User: A methionine flanked by lysines sits on a helical face of small ribosomal subunit protein bS20, from the Terrabacteria group. I have a nanobody designed against that face.

Target: MPNIKSAIKRVKTNASANAQNSHTKSTMRTAVKKAENASLNNEENAKELLQSAIKQVDKAASKGLIHKNTAARKKAQLMKKA

Starting nanobody: QVQLQESGGGLVQAGGSLRLSCAASGRTFSIQQIGWFRQAPGTEREFVAAIIWSSGSTYYADSVKGRFTISIDKAKNTVYLQMNSLKPEDTAVYYCAALARPSSSYYGVYWGQGTQVTVSS

What am I looking at?

Reply: The methionine is the target's Met79, near its small Ala72 and Ala76. Another helical stretch of the target supplies Gln51, Ile54, Lys55 and Asp58. Numbering is sequential along each chain, not an antibody scheme. All structures and binding effects here are computed, not measured. Each variant is compared with the incumbent, the best design so far.

User: In the nanobody's CDR3, Tyr107 lies against the target's Ile54 and Lys55, hydrogen-bonds to Asp58, and bonds through its backbone to Gln51. What does Y107F do?

Reply: Predicted binding is much weaker, and no reliable pose emerges. Losing the hydroxyl that bonds to Asp58 may be costly in this version of the loop.

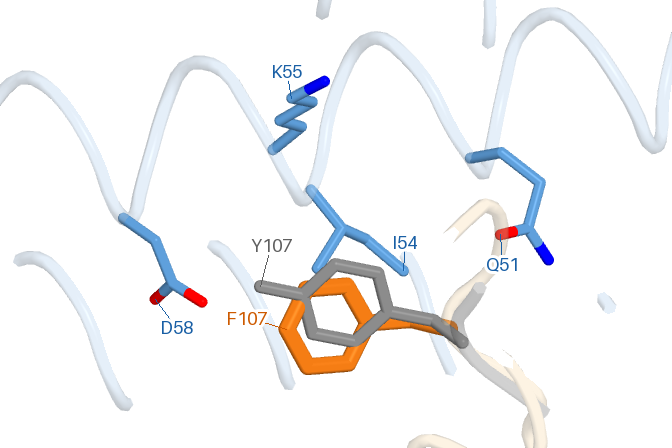
Y107F overlaid on the earlier pose near Gln51, Ile54, Lys55 and Asp58, with the old side chain gray, the new one orange and target residues blue. These views use one predicted model apiece and draw its polar contacts as dashes; some don't hold up in repeat predictions, and the text doesn't count them.

User: And Y107N, replacing that same ring?

Reply: Computed binding goes down sharply, again without a dependable structure. Asparagine is short and polar, so it probably covers the target's Ile54 and Lys55 poorly.

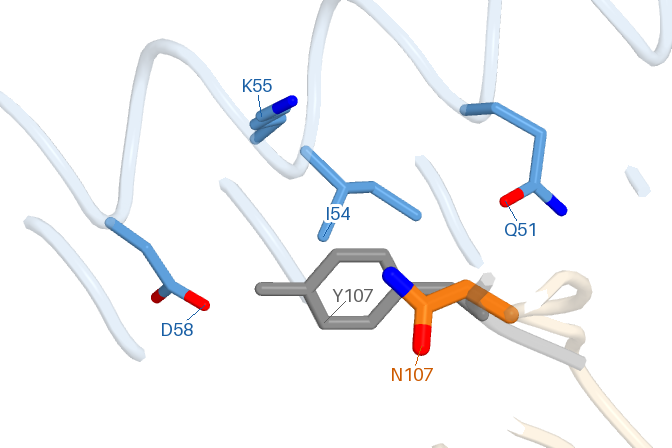
Y107N overlaid on the earlier pose beside Gln51, Ile54, Lys55 and Asp58.

User: CDR3's Ala97 only grazes the target's Met79. What about A97V?

Reply: Predicted affinity is far lower, and the nanobody's placement is uncertain. A branched side chain may crowd the base of the loop.

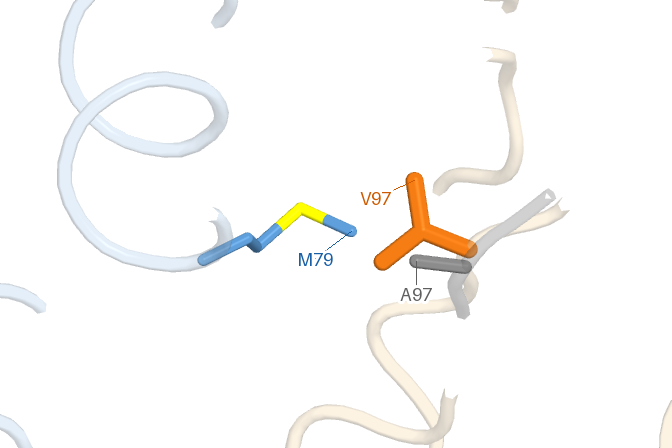
A97V near Met79, superimposed on the earlier pose.

User: Leu99, also in CDR3, nestles against the target's Ile54, Lys75 and Met79. How does L99F fare?

Reply: It is expected to reduce affinity greatly, with no trustworthy pose. Leucine bridges both helical stretches, and a rigid ring may not fit between them.

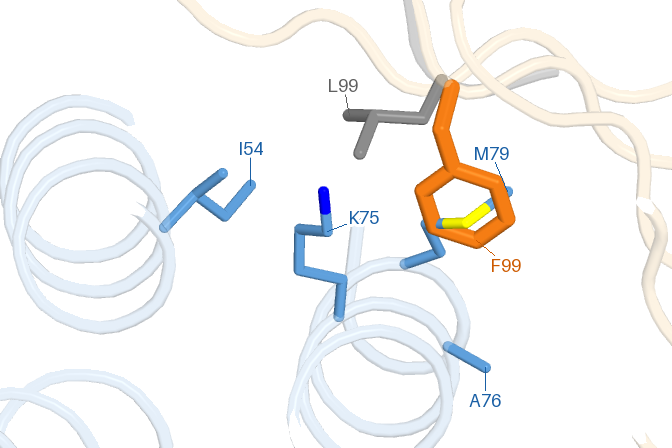
L99F overlaid on the earlier pose among Ile54, Lys75, Ala76 and Met79.

User: CDR3's Tyr106 rests on the target's Gln51. What happens with Y106T?

Reply: Predicted binding is essentially unchanged. Threonine hardly reaches Gln51, but the nanobody's Tyr107 now leans on it, perhaps compensating. The starting design remains the incumbent.

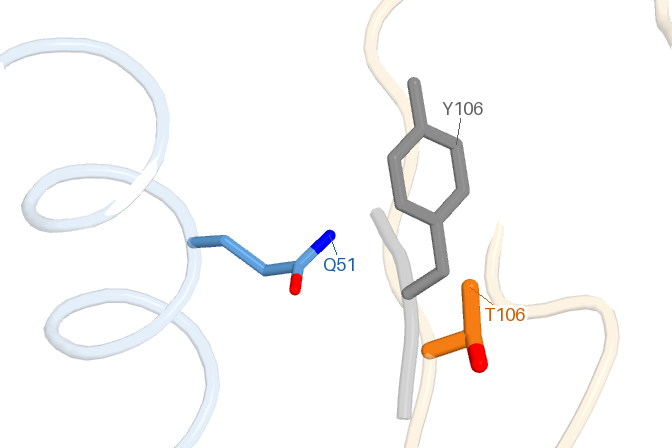
Y106T beside Gln51.

User: Ala98 in CDR3 just brushes the target's Met79. What about A98K?

Reply: Computed binding goes down steeply, and no pose is convincing. A long, charged side chain may be hard to accommodate at the foot of the loop.

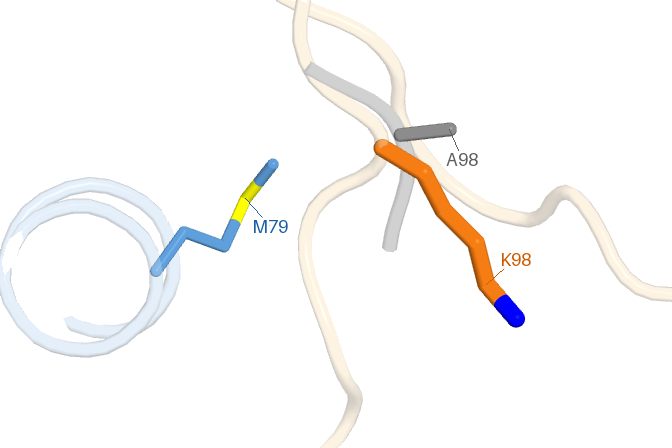
A98K near Met79, superimposed on the earlier pose.

User: Gly35 in CDR1 also skims that methionine. What does G35T do?

Reply: Predicted affinity stays about level, so the incumbent stands. Threonine settles against Met79, but the nanobody's Phe37 loses contact with it, and its Gln33 loses a hydrogen bond to the target's Ala72 backbone. The changes seem to cancel.

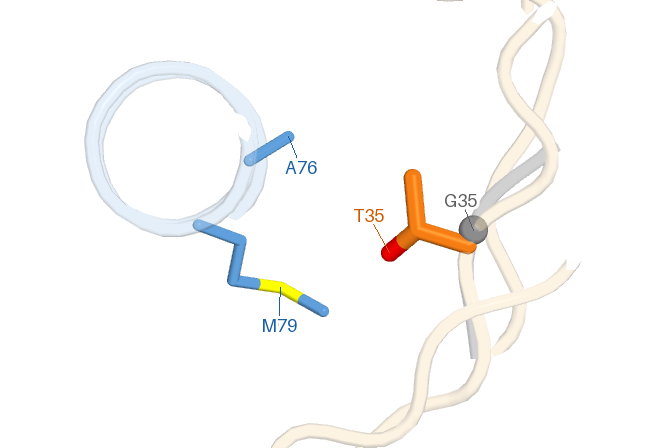
G35T beside Ala76 and Met79.

User: Ser57 in CDR2 has no consistent contact with the target. And S57W?

Reply: Predicted binding is stronger. Tryptophan lies against the target's Asn69 and Arg73, and the nanobody's Tyr107 adds packing on Asp58. The broad ring probably covers surface that serine cannot reach. This variant becomes the incumbent.

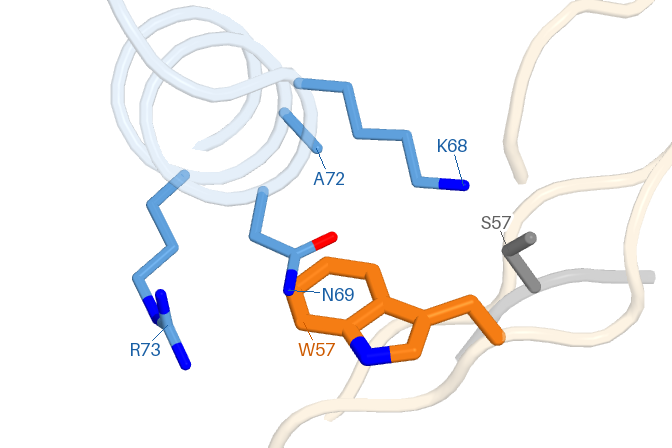
S57W with Lys68, Asn69, Ala72 and Arg73.

User: The nanobody's Tyr107 now touches Gln51, Ile54, Lys55 and Asp58 on the target. What about Y107K?

Reply: Predicted affinity is much lower, with no reliable pose. Lysine could in principle pair with Asp58, but its charge would sit near Lys55, and its thin chain probably covers Ile54 poorly.

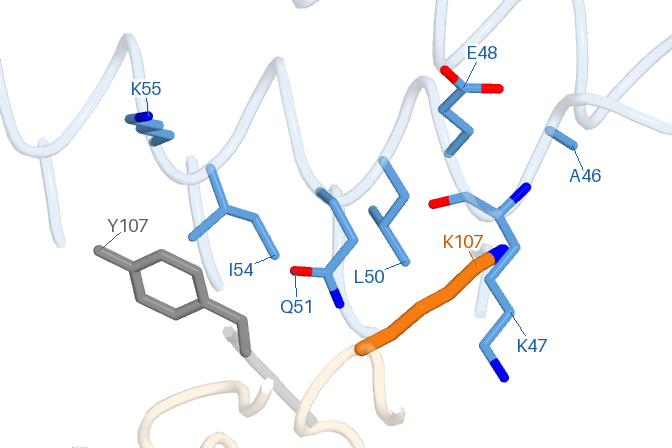
Y107K overlaid on the earlier pose near Gln51, Ile54, Lys55 and neighboring residues.

User: In this incumbent, Gly35 makes no lasting target contact. How does G35D fare?

Reply: Computed binding goes down. Aspartate presses on the target's Met79, likely an awkward neighbor for a charge. The nanobody also loses hydrogen bonds from Gln32 to Lys75 and from Tyr59 to the Ala72 backbone, plus Arg45's contact with Lys80.

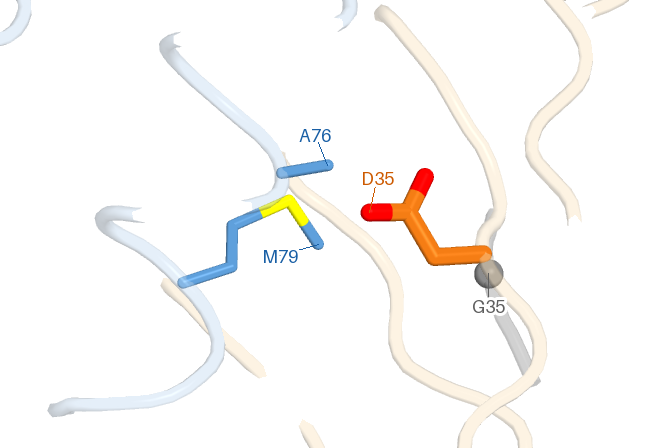
G35D beside Ala76 and Met79.

User: That Tyr59, in CDR2, bonds to the target's Ala72 backbone and lies across Ala72, Arg73 and Ala76. What does Y59F do?

Reply: Predicted binding is improved. Phenylalanine gives up the hydrogen bond but keeps all three packing partners, while the nanobody's Gln33 gains contact with the target's Lys75. The alanine-rich patch may simply suit a nonpolar ring. Y59F joins S57W in the incumbent.

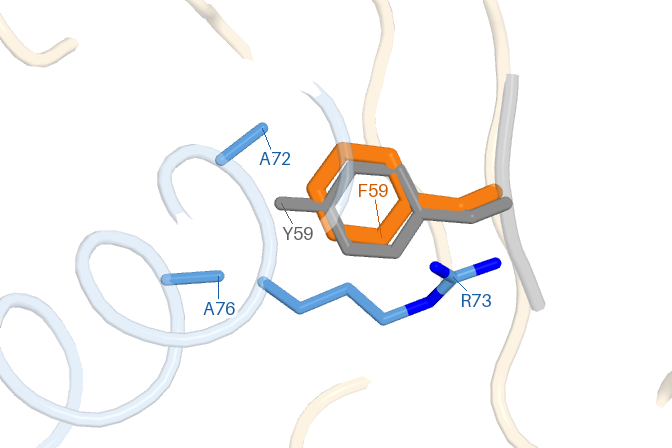
Y59F against Ala72, Arg73 and Ala76.

User: What about I52L, Y107V and V109S together? CDR2's Ile52 grazes the target's Ala72, Tyr107 has its four partners, and CDR3's Val109 touches Met79 and Ala82.

Reply: The combination is expected to reduce affinity. Leu52 and the nanobody's Gln33 now pack against Ala72. Val107 holds Gln51, Ile54 and Lys55 but loses Asp58, and Ser109 keeps only Met79. The smaller CDR3 side chains may cover too little, though no single mutation can be blamed.

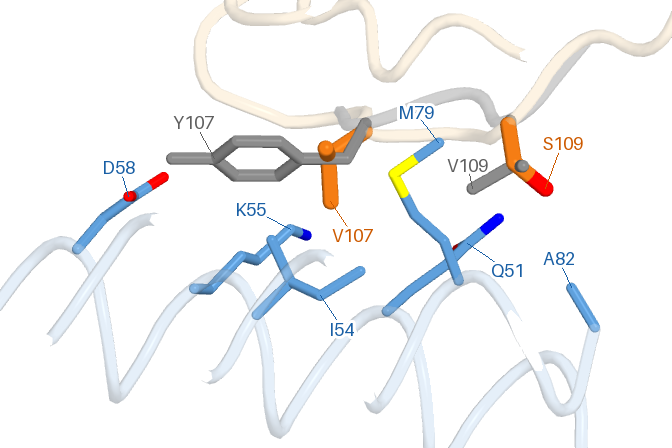
Y107V and V109S with Gln51, Ile54, Lys55, Asp58, Met79 and Ala82.

User: And W57R, Y106M and V109I? Trp57 touches the target's Asn69 and Arg73, Tyr106 its Gln51, and Val109 its Met79 and Ala82.

Reply: Predicted binding is weaker. Arg57 hydrogen-bonds to Asn69 but loses the ring's packing, Met106 scarcely reaches Gln51, and Ile109 keeps both partners. The nanobody's Phe59 trades Ala76 for Asn69. Disturbed CDR2 packing is a plausible cause, but the three effects cannot be separated.

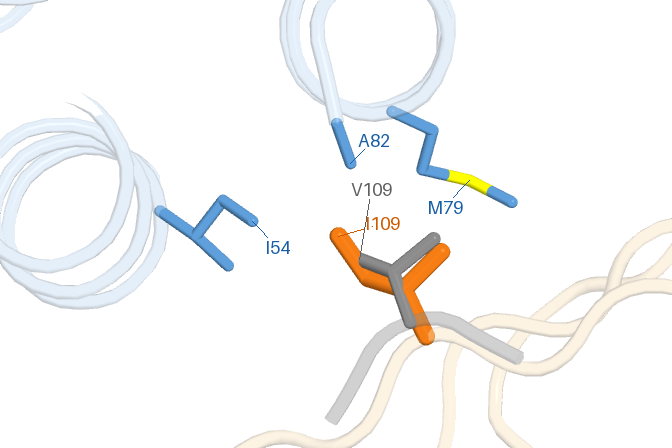
V109I near Ile54, Met79 and Ala82.

User: What about P102L, Y106G and Y107F, all in CDR3? Pro102 has no regular target contact, Tyr106 rests on Gln51, and Tyr107 touches Gln51, Ile54, Lys55 and Asp58.

Reply: Computed binding goes up, making this the incumbent. Leu102 still has no regular partner, and Gly106 brushes Lys55. Phe107 covers Ile54, Lys55 and Asp58 without tyrosine's hydrogen bonds. The nanobody's Gln32 gains a bond to Asp58, while its Gln33 leaves Lys75.

Y107F alone greatly reduces predicted binding in the starting design, so context matters. Removing proline and adding glycine may let the loop settle differently, but the credit belongs to the set.

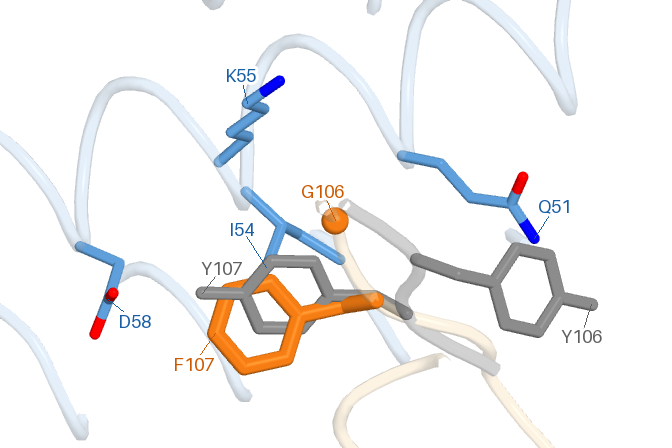
Y107F and Y106G with Gln51, Ile54, Lys55 and Asp58.

User: The nanobody's Trp57 now rests on just Asn69 of the target. What does W57S do?

Reply: Predicted affinity is far lower. Serine barely reaches Asn69, which supports the idea that the large ring matters, although that one contact hardly explains the size of the drop.

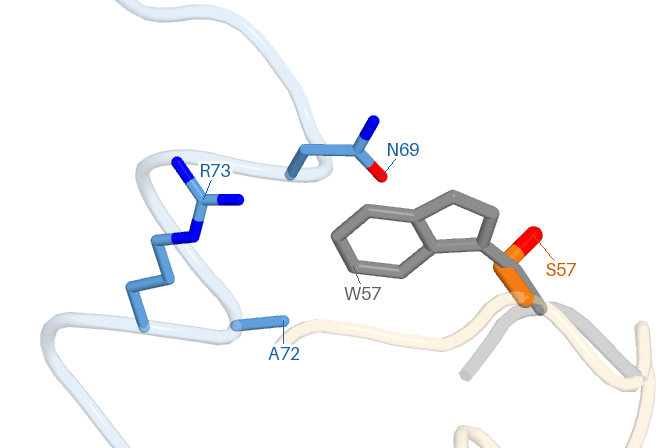
W57S near Asn69, Ala72 and Arg73.

User: And F59Y, where the nanobody's Phe59 spans the target's Ala72, Arg73 and Ala76?

Reply: Predicted binding is reduced. Tyrosine keeps only Arg73, while the nanobody's Trp57 picks up Ala72. The hydroxyl may shift the ring off the two alanines.

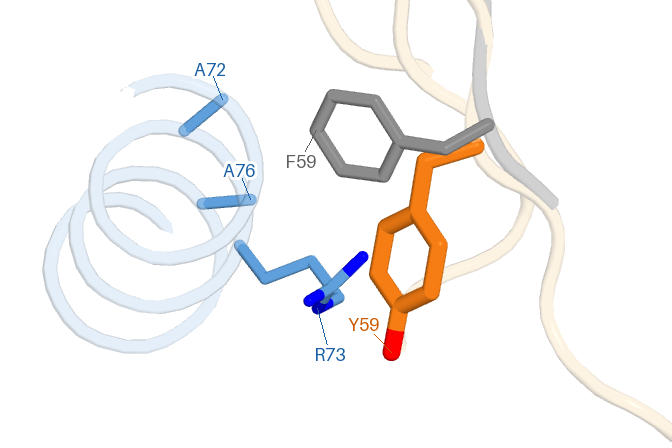
F59Y beside Ala72, Arg73 and Ala76.

User: What about A98K, L99Y and S105M in CDR3? Ala98 grazes the target's Met79, Leu99 touches Ile54, Lys75 and Met79, and Ser105 hydrogen-bonds to Lys55.

Reply: Computed binding goes down sharply. Lys98 still only skims Met79, Tyr99 loses Lys75, and Met105 finds no stable partner. The nanobody's Phe107 loses all three contacts, despite gains elsewhere: Gln33 on Lys75, and Ile52 and Trp57 on Ala72. The added bulk may displace CDR3. That fits A98K and L99F tested alone, without singling out a cause here.

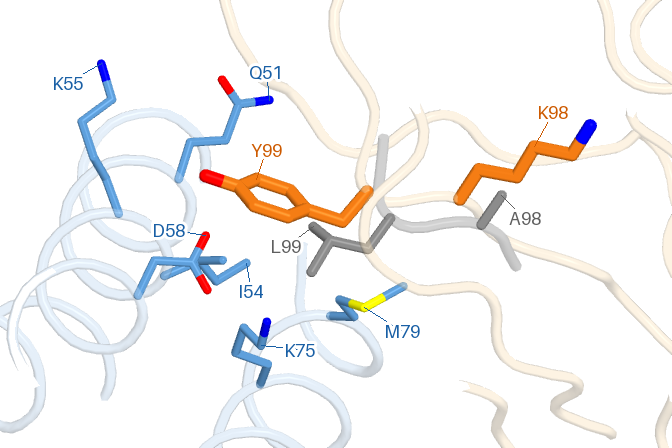
L99Y and A98K with Gln51, Ile54, Lys55, Asp58, Lys75 and Met79.

User: Which design comes out best overall?

Reply: The one carrying S57W, Y59F, P102L, Y106G and Y107F. Its predicted binding is much stronger than the starting design's, and its interface is modelled with confidence.

Its sequence: QVQLQESGGGLVQAGGSLRLSCAASGRTFSIQQIGWFRQAPGTEREFVAAIIWSSGWTFYADSVKGRFTISIDKAKNTVYLQMNSLKPEDTAVYYCAALARLSSSGFGVYWGQGTQVTVSS

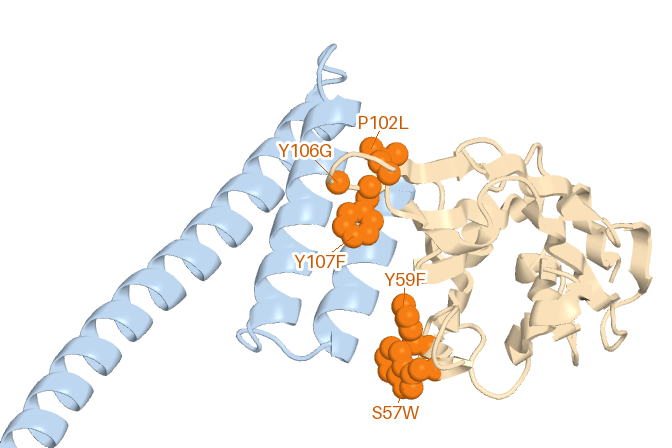
The whole final complex, with the target pale blue, the nanobody pale orange and side chains that differ from the start as orange spheres.

User: So what does this target want from a binder?

Reply: The predictions favor nonpolar cover for its helical face. The nanobody's Leu99, Val109 and framework Phe37 surround the target's Met79, while framework Phe47 meets Ala76, and Arg45 and Trp111 meet Lys80. In CDR2, they favor tryptophan at 57 against Asn69 and phenylalanine at 59 over Ala72, Arg73 and Ala76.

Position 107 does best with an aromatic ring across Ile54, Lys55 and Asp58: tyrosine in the starting loop, or phenylalanine alongside Leu102 and Gly106. The nanobody's Gln32, Gln33 and Ser105 add hydrogen bonds, though none is tested alone.

The predictions argue against enlarging Ala97 or Ala98, an aromatic at 99, aspartate at 35, serine at 57, a hydroxyl on the ring at 59, and asparagine or lysine at 107.